# Side-chain replacements in a minibinder against Asmtl

A site that mixes exposed hydrophobic side chains with acidic and basic ones poses a chemical problem: a binder must cover the nonpolar surface without stranding the charges around it. Such a site on the nucleic acid-binding protein Asmtl from Ditrysia was examined with a helical minibinder of 70 residues. The structures and binding outcomes were all computed, and no affinity measurement supports them.

Target sequence: MLQPVMHVLKAKKIVLASASPRRAELIENIGLKVSLCPSLFEENLVPNEFSKFSDFVEETALHKVLEVEKRLTGMGSAPDIVIGADTMVTLDGEMFGKPTSEAEAFVMLSRLSGRSHTVYTGVVVKTGEEIVKFTESTDVQFGELDEQQIRGYIDTGEPMDKAGGYGIQGVGGTFVERVEGDYFTVVGLPLYRLCSVLYKMHKHLI

Starting binder: NEREYRRALRELYEEIMGKLRAVSAEFEAVEEAGLATPAVEAMFRERDRELVEEYLRRQREIKRYFAALQ

Backbone model:
Amino acid sequence: MLQPVMHVLKAKKIVLASASPRRAELIENIGLKVSLCPSLFEENLVPNEFSKFSDFVEETALHKVLEVEKRLTGMGSAPDIVIGADTMVTLDGEMFGKPTSEAEAFVMLSRLSGRSHTVYTGVVVKTGEEIVKFTESTDVQFGELDEQQIRGYIDTGEPMDKAGGYGIQGVGGTFVERVEGDYFTVVGLPLYRLCSVLYKMHKHLI
Amino acid sequence: NEREYRRALRELYEEIMGKLRAVSAEFEAVEEAGLATPAVEAMFRERDRELVEEYLRRQREIKRYFAALQ
């Protein structure tokens, strides 16, 4: 919880290096003002070159943070704090990205149907030269989905900009039987751990 | 054999997703060339549908095969 350091944080220019309005909404709901600045980093990291999913999502998040910080600083708008994140859906050692077609979304959702999968969200917080990286993971159990349910969901358009082809905060939440772990990790920004990091970074300033 | 089951599902998934990406790339080239008539679009939608049906059939076969081994 950030209330003891809220005055310190509110005096800082905080930038979220993300295109995700869901992540921005989560930060704003806890009382922080954040500028949304999508990264221009081309996500060309190869997942198979990493031994752990956590290393991959943390490295991707780091690239986003560093690109945004450099660009804003070069424009005379240097941020005080830059927050980046990356979210990955996994099952049986396989990574599920964003579908590029409705057919891909269908295959992804059919693969996840009736199974428990793991969502990883990597976060990087950079304050000046200080960089903290962390990953949270949460297990999500889908119910058994029939083809009509999957097709109906795809017709909403909701799958197309989300890892694993679903969003837990939206219509895709109706596929979720159970969540084991941090709900906000599935949304895309682990609030407890993020706030723990921000508090630790700033508590000695109060 | 749980490891074999998971590997079979993963390999099927990777194969079908690879084919779907190839279909999407081909259609994108057709669009860029200005050749995406309604008939051509329908042809690409049918190729996608066939791949989805192939995936579902093979996924069921894998699940039945490994269930019979238990």

Binder helix 1 initially ran from target D92 and E94 across F96, V107 and M108 to A103 and E104. Helix 2 lay against target A103, F106, V107, S110 and E147. Below, residues numbered under 70 belong to the binder and all higher numbers to the target. Each mutant was built on the current lead, at first the starting design, and compared with it.

## The rim around target S110 and R111

The S24A/Q59R mutant was predicted to bind about as strongly as the starting design and was not kept. Q59 had only grazed target S110 and R111, whereas R59 hydrogen-bonded to the S110 backbone. Position 24 stayed peripheral, trading faint contact with S101 and E104 for faint contact with T100. The added hydrogen bond brought no evident net benefit.

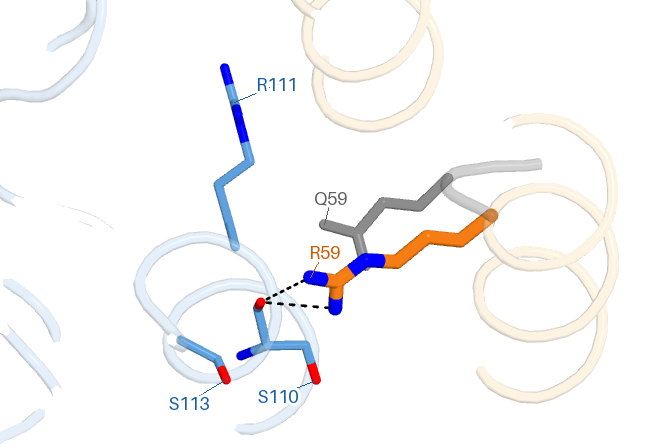
Q59R near target S110, R111 and S113, with the old side chain gray, the new one orange and target residues blue. In every panel, a dashed line is a polar contact in that particular model; the discussion ignores those that don't recur across predictions.

With L9E/Y13S/M43E, predicted affinity was gained, and this mutant became the current lead. Y13 had covered target E94, F96, V107, M108 and R111, while the small S13 touched and hydrogen-bonded to R111. Binder R10 gained contact with R111 and a hydrogen bond to the D92 backbone, and R6 met R115. Removing the ring may have let helix 1 settle differently, although no replacement was isolated. E9 only brushed R111 and R115, and position 43 stayed off the interface.

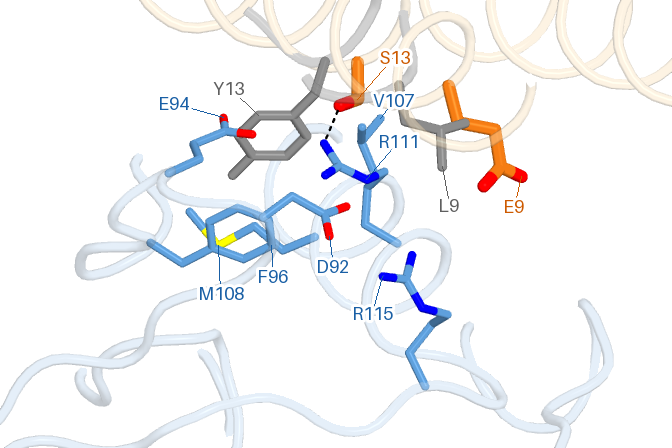
Y13S and L9E beside target D92, E94, F96, V107, M108, R111 and R115.

The prediction for E9D/R10K/M17L was essentially no change, so the lead stood. D9 formed a salt bridge with target R111, and K10 preserved the hydrogen bond to the D92 backbone. L17 retained E104 and V107 but gave up methionine's contacts with F96 and M108, while binder L20 lost E104. Polar gains and packing losses may have offset each other.

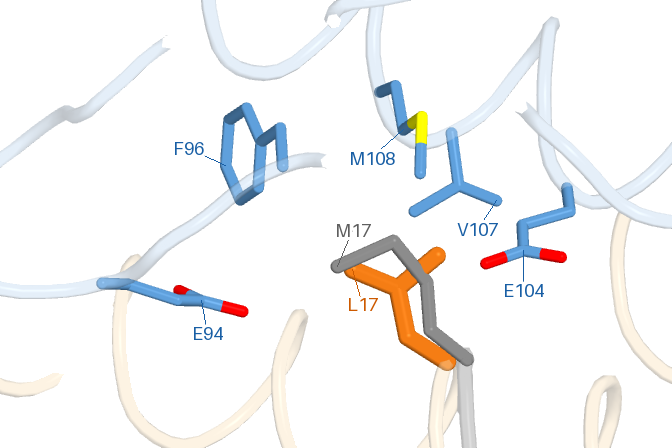
M17L among target E94, F96, E104, V107 and M108.

## Helix 1, from target D92 to E104

The E9K/R10H/L20F mutant was modelled as binding far less strongly than the current lead. No reliable pose emerged, leaving its contacts unknown. Plausibly, lysine was repelled by target R111 and R115, histidine could not reach the D92 backbone as arginine had, or phenylalanine crowded A103 and E104.

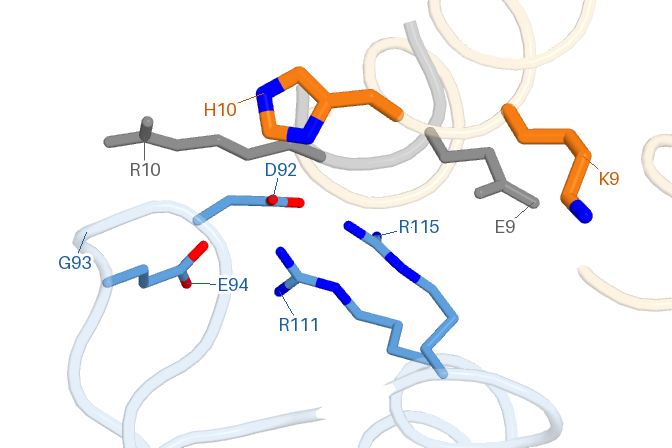
R10H and E9K near target D92, G93, E94, R111 and R115.

R6A/E14D/L20F cost a great deal of predicted affinity, and the binder again could not be placed with confidence. The replacements shortened R6 and E14, which had touched target R115 and E94 despite their matching charges. L20F recurred, casting suspicion on a ring beside A103 and E104 without establishing its responsibility.

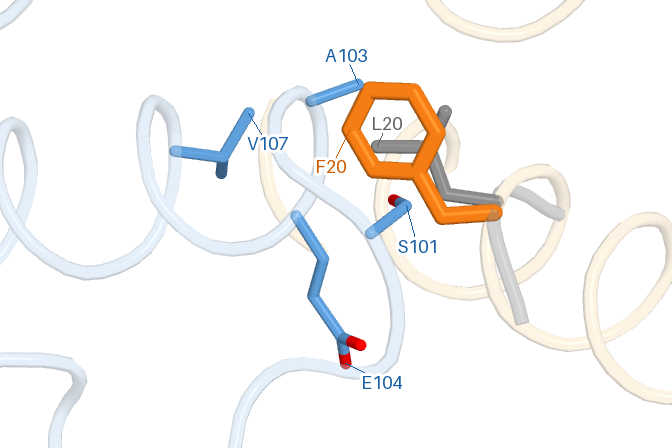
L20F beside target S101, A103, E104 and V107.

For R6Y/R10W/M17V, the computed outcome was a loss. Y6 still lay against target R115, but W10 exchanged the D92 backbone hydrogen bond for one to E94, and the shorter V17 missed F96 and M108. Binder E14, L20 and S24 lost their interactions with E94, E104 and T100, respectively. Binder E53 gained a salt bridge to R151 while approaching the like-charged E147, which apparently did not compensate for the looser helix 1.

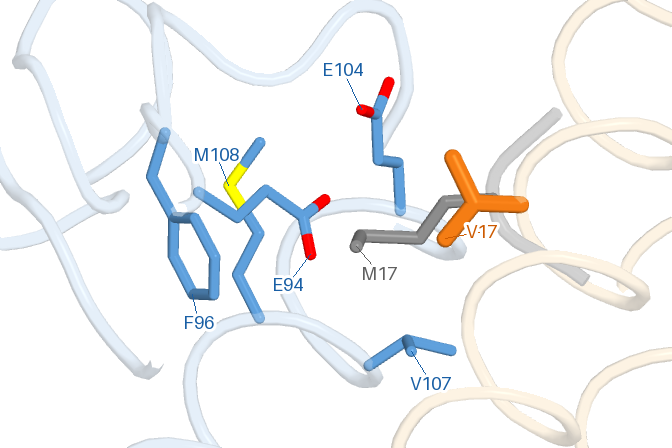
M17V among target E94, F96, E104, V107 and M108.

The R10W/S13E/L20Y mutant was expected to bind much more weakly than the current lead and yielded no dependable pose. It removed the side chains that had hydrogen-bonded to the target D92 backbone and R111, and put another ring at position 20. Glutamate might have complemented R111, but the acidic E94 was also nearby.

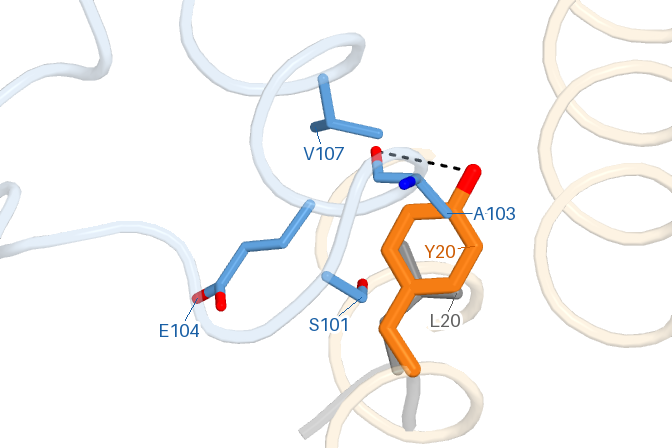
L20Y beside target S101, A103, E104 and V107.

## Both helices around target F106 and V107

As a result of R10Q/V52Q, predicted affinity fell. Q10 touched target R111 but no longer engaged D92. Q52 kept valine's contacts with A103 and F106 and added a hydrogen bond to R151. Losing the backbone bond, or placing an amide against nonpolar surface, may have outweighed that addition.

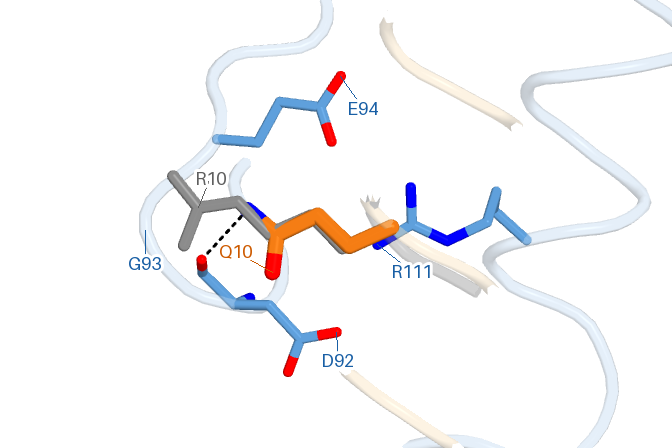
R10Q near target D92, G93, E94 and R111.

The prediction for E9G/M17W/S24K was a large loss. G9 made no lasting target contact, W17 met the same residues as methionine (F96, E104, V107 and M108), and K24 hydrogen-bonded to the T100 backbone. The contacts did not explain so large a decline, though glycine can destabilize a helix and tryptophan may have fitted poorly.

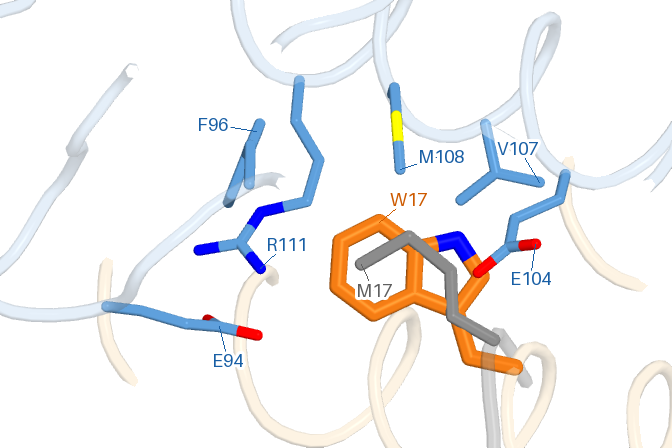
M17W among target E94, F96, E104, V107, M108 and R111.

The S13Q/L56F mutant was computed to bind far less strongly than the current lead, with no trustworthy placement. S13 had hydrogen-bonded to target R111, and L56 had rested against F106 and E147. Both side chains grew, but size alone was an incomplete explanation, since the starting design had accommodated tyrosine at position 13.

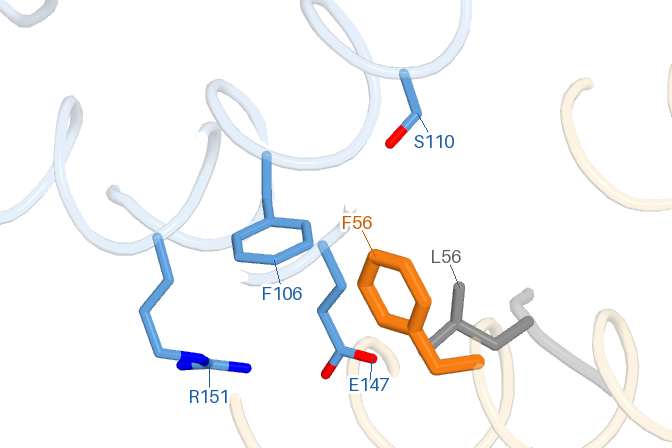
L56F near target F106, S110, E147 and R151.

With E9W/R21H/Y55L, predicted affinity was lost. W9 added contact with target S110 and R111, but H21 made only a hydrogen bond to E104, where arginine had formed a salt bridge. L55 touched F106 in place of tyrosine's V107 and S110. Either the charge pair or the aromatic cover could have mattered.

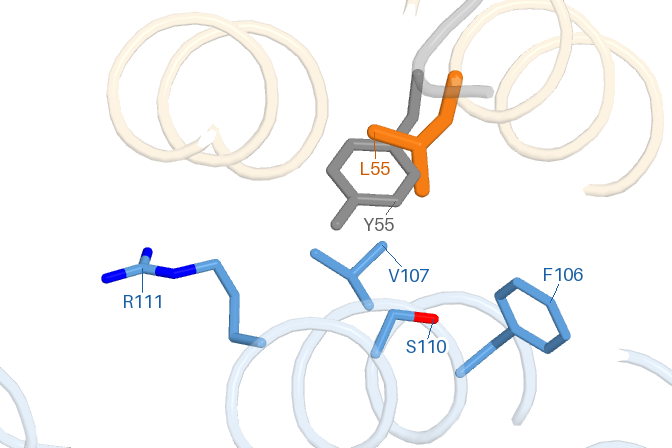
Y55L beside target F106, V107, S110 and R111.

The modelled outcome for E9D/L20Q/V52I was a loss. Q20 left target A103 and E104 to hydrogen-bond with T100 and S101, I52 added contact with E102, and D9 merely brushed R111. Binder D48 gained hydrogen bonds to S101 and the E102 backbone. However, S13 lost its bond to R111, E14 left E94, and R10 remained near the like-charged R111 without packing against it. The new polar bonds seemed a poor substitute for the earlier fit.

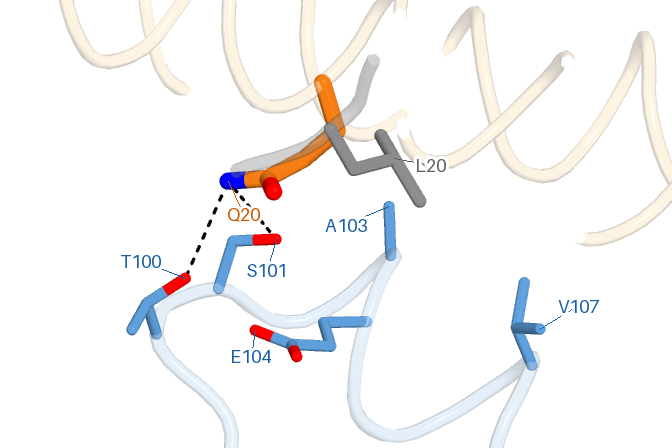
L20Q near target T100, S101, A103, E104 and V107.

## The target strand and the adjoining helix face

The E9D/E14M mutant was predicted to bind about as well as the current lead and was not adopted. D9 formed a salt bridge with target R111, and M14 kept the contact with E94 while removing a like-charge pairing. These seemingly favorable changes gave no clear return, perhaps because water screened the charges.

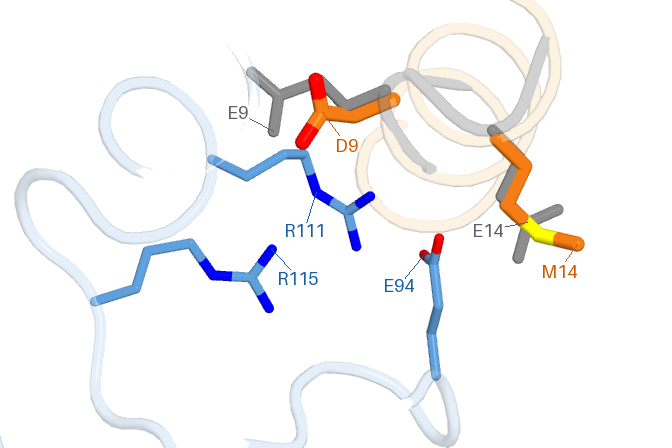
E9D and E14M near target E94, R111 and R115.

As a result of M17I/Y55F, predicted affinity rose, and this mutant became the current lead. I17 retained target F96, E104 and V107 while releasing M108, and F55 covered V107 and S110 as tyrosine had. Binder E9 gained a salt bridge with R111 as R10 left that residue, and R6 gained contact with D92. A less flexible side chain at 17 or the removal of a hydroxyl at 55 may have improved the fit, but their effects were not separated.

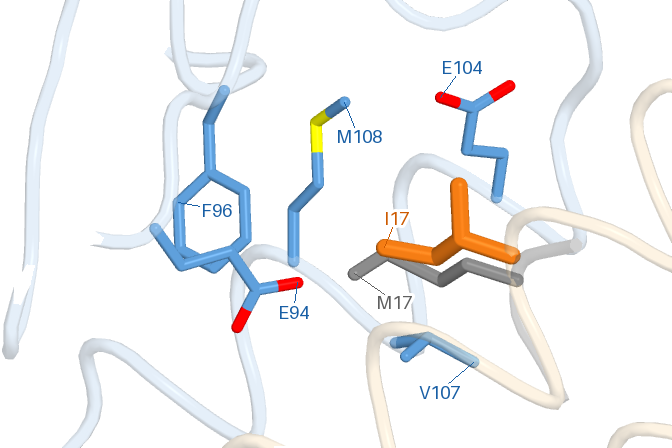
M17I among target E94, F96, E104, V107 and M108.

The computed result for R21S/S24T/L56I was a large loss. S21 gave up the salt bridge to target E104, T24 made no stable contact, and I56 kept F106 and E147. Farther away, binder E9 lost its salt bridge with R111 and R10 let go of G93. This suggested that R21 had helped to position helix 1, although the other replacements could have contributed.

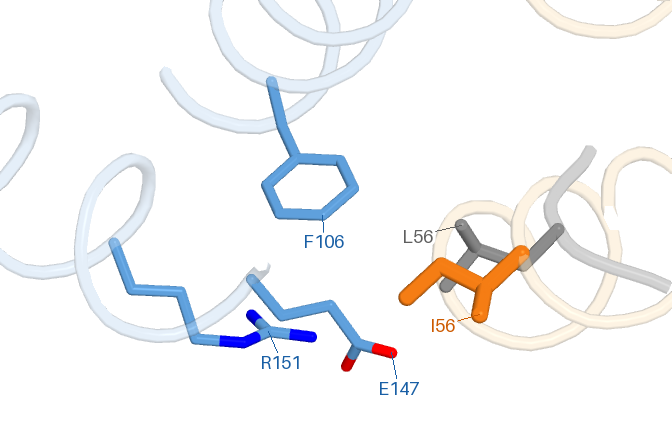
L56I near target F106, E147 and R151.

The R10Y/L20R/D48N mutant was expected to bind far more weakly than the current lead, and its pose was unresolved. It removed the arginine that had bonded to the target D92 and G93 backbone and altered both L20 and D48 beside A103. A charged side chain at 20 may have suited that small nonpolar surface poorly, despite the nearby E104.

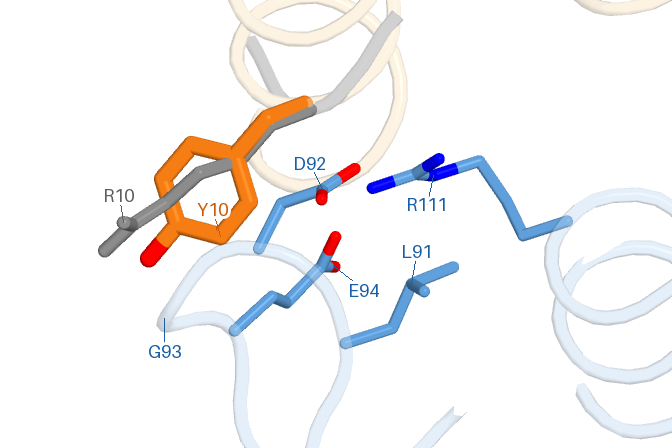
R10Y, with the mutant laid onto the earlier design's pose, near target L91, D92, G93, E94 and R111.

With R6Y/R10W/L20I, predicted affinity dropped sharply. Y6 kept target R115 but lost D92, and W10 lay against R111 without arginine's backbone hydrogen bonds. Binder E9 lost its salt bridge to R111, and S13 its hydrogen bond to E94. Because I20 preserved contact with A103 and E104, the disrupted polar network was the more visible explanation.

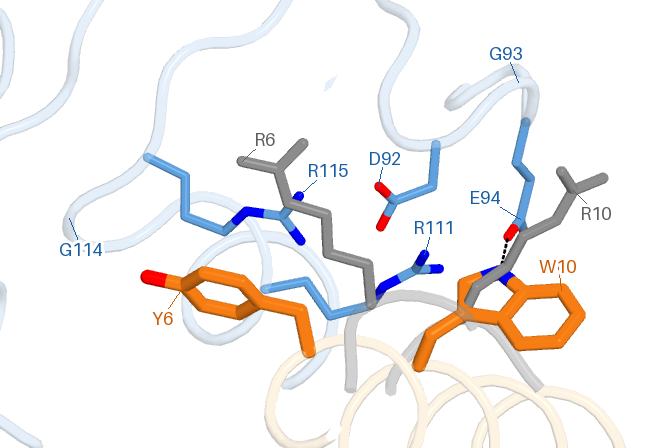
R10W and R6Y near target D92, G93, E94, R111, G114 and R115.

## The complete interface

The best design carried L9E/Y13S/M17I/M43E/Y55F. It was predicted to bind far better than the starting design, with a confidently modelled interface.

Final binder: NEREYRRAERELSEEIIGKLRAVSAEFEAVEEAGLATPAVEAEFRERDRELVEEFLRRQREIKRYFAALQ

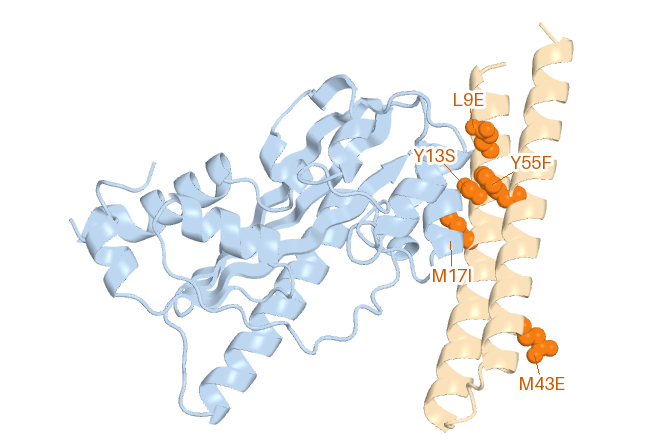
The final complex, with the target pale blue, the binder pale orange and side chains that differ from the start shown as orange spheres.

The predictions favored a hydrophobic center of moderate bulk: binder I17 against target F96 and V107, L20 against A103 and E104, V52 and L56 around F106, and an aromatic F55 over V107 and S110. Around it, they favored a long basic side chain at 10 for the D92 and G93 backbone, a small hydroxyl-bearing S13 between E94 and R111, an acid at 9 for R111, and R21 paired with E104.

Changes to avoid, judged only from combined replacements, were rings or glutamine at 10, tryptophan or valine at 17, glutamate or glutamine at 13, and loss of R21. Every mutant that replaced L20 was also predicted to bind more weakly. Extra hydrogen bonds at the periphery gave no predicted advantage in the mutants that disturbed these central contacts.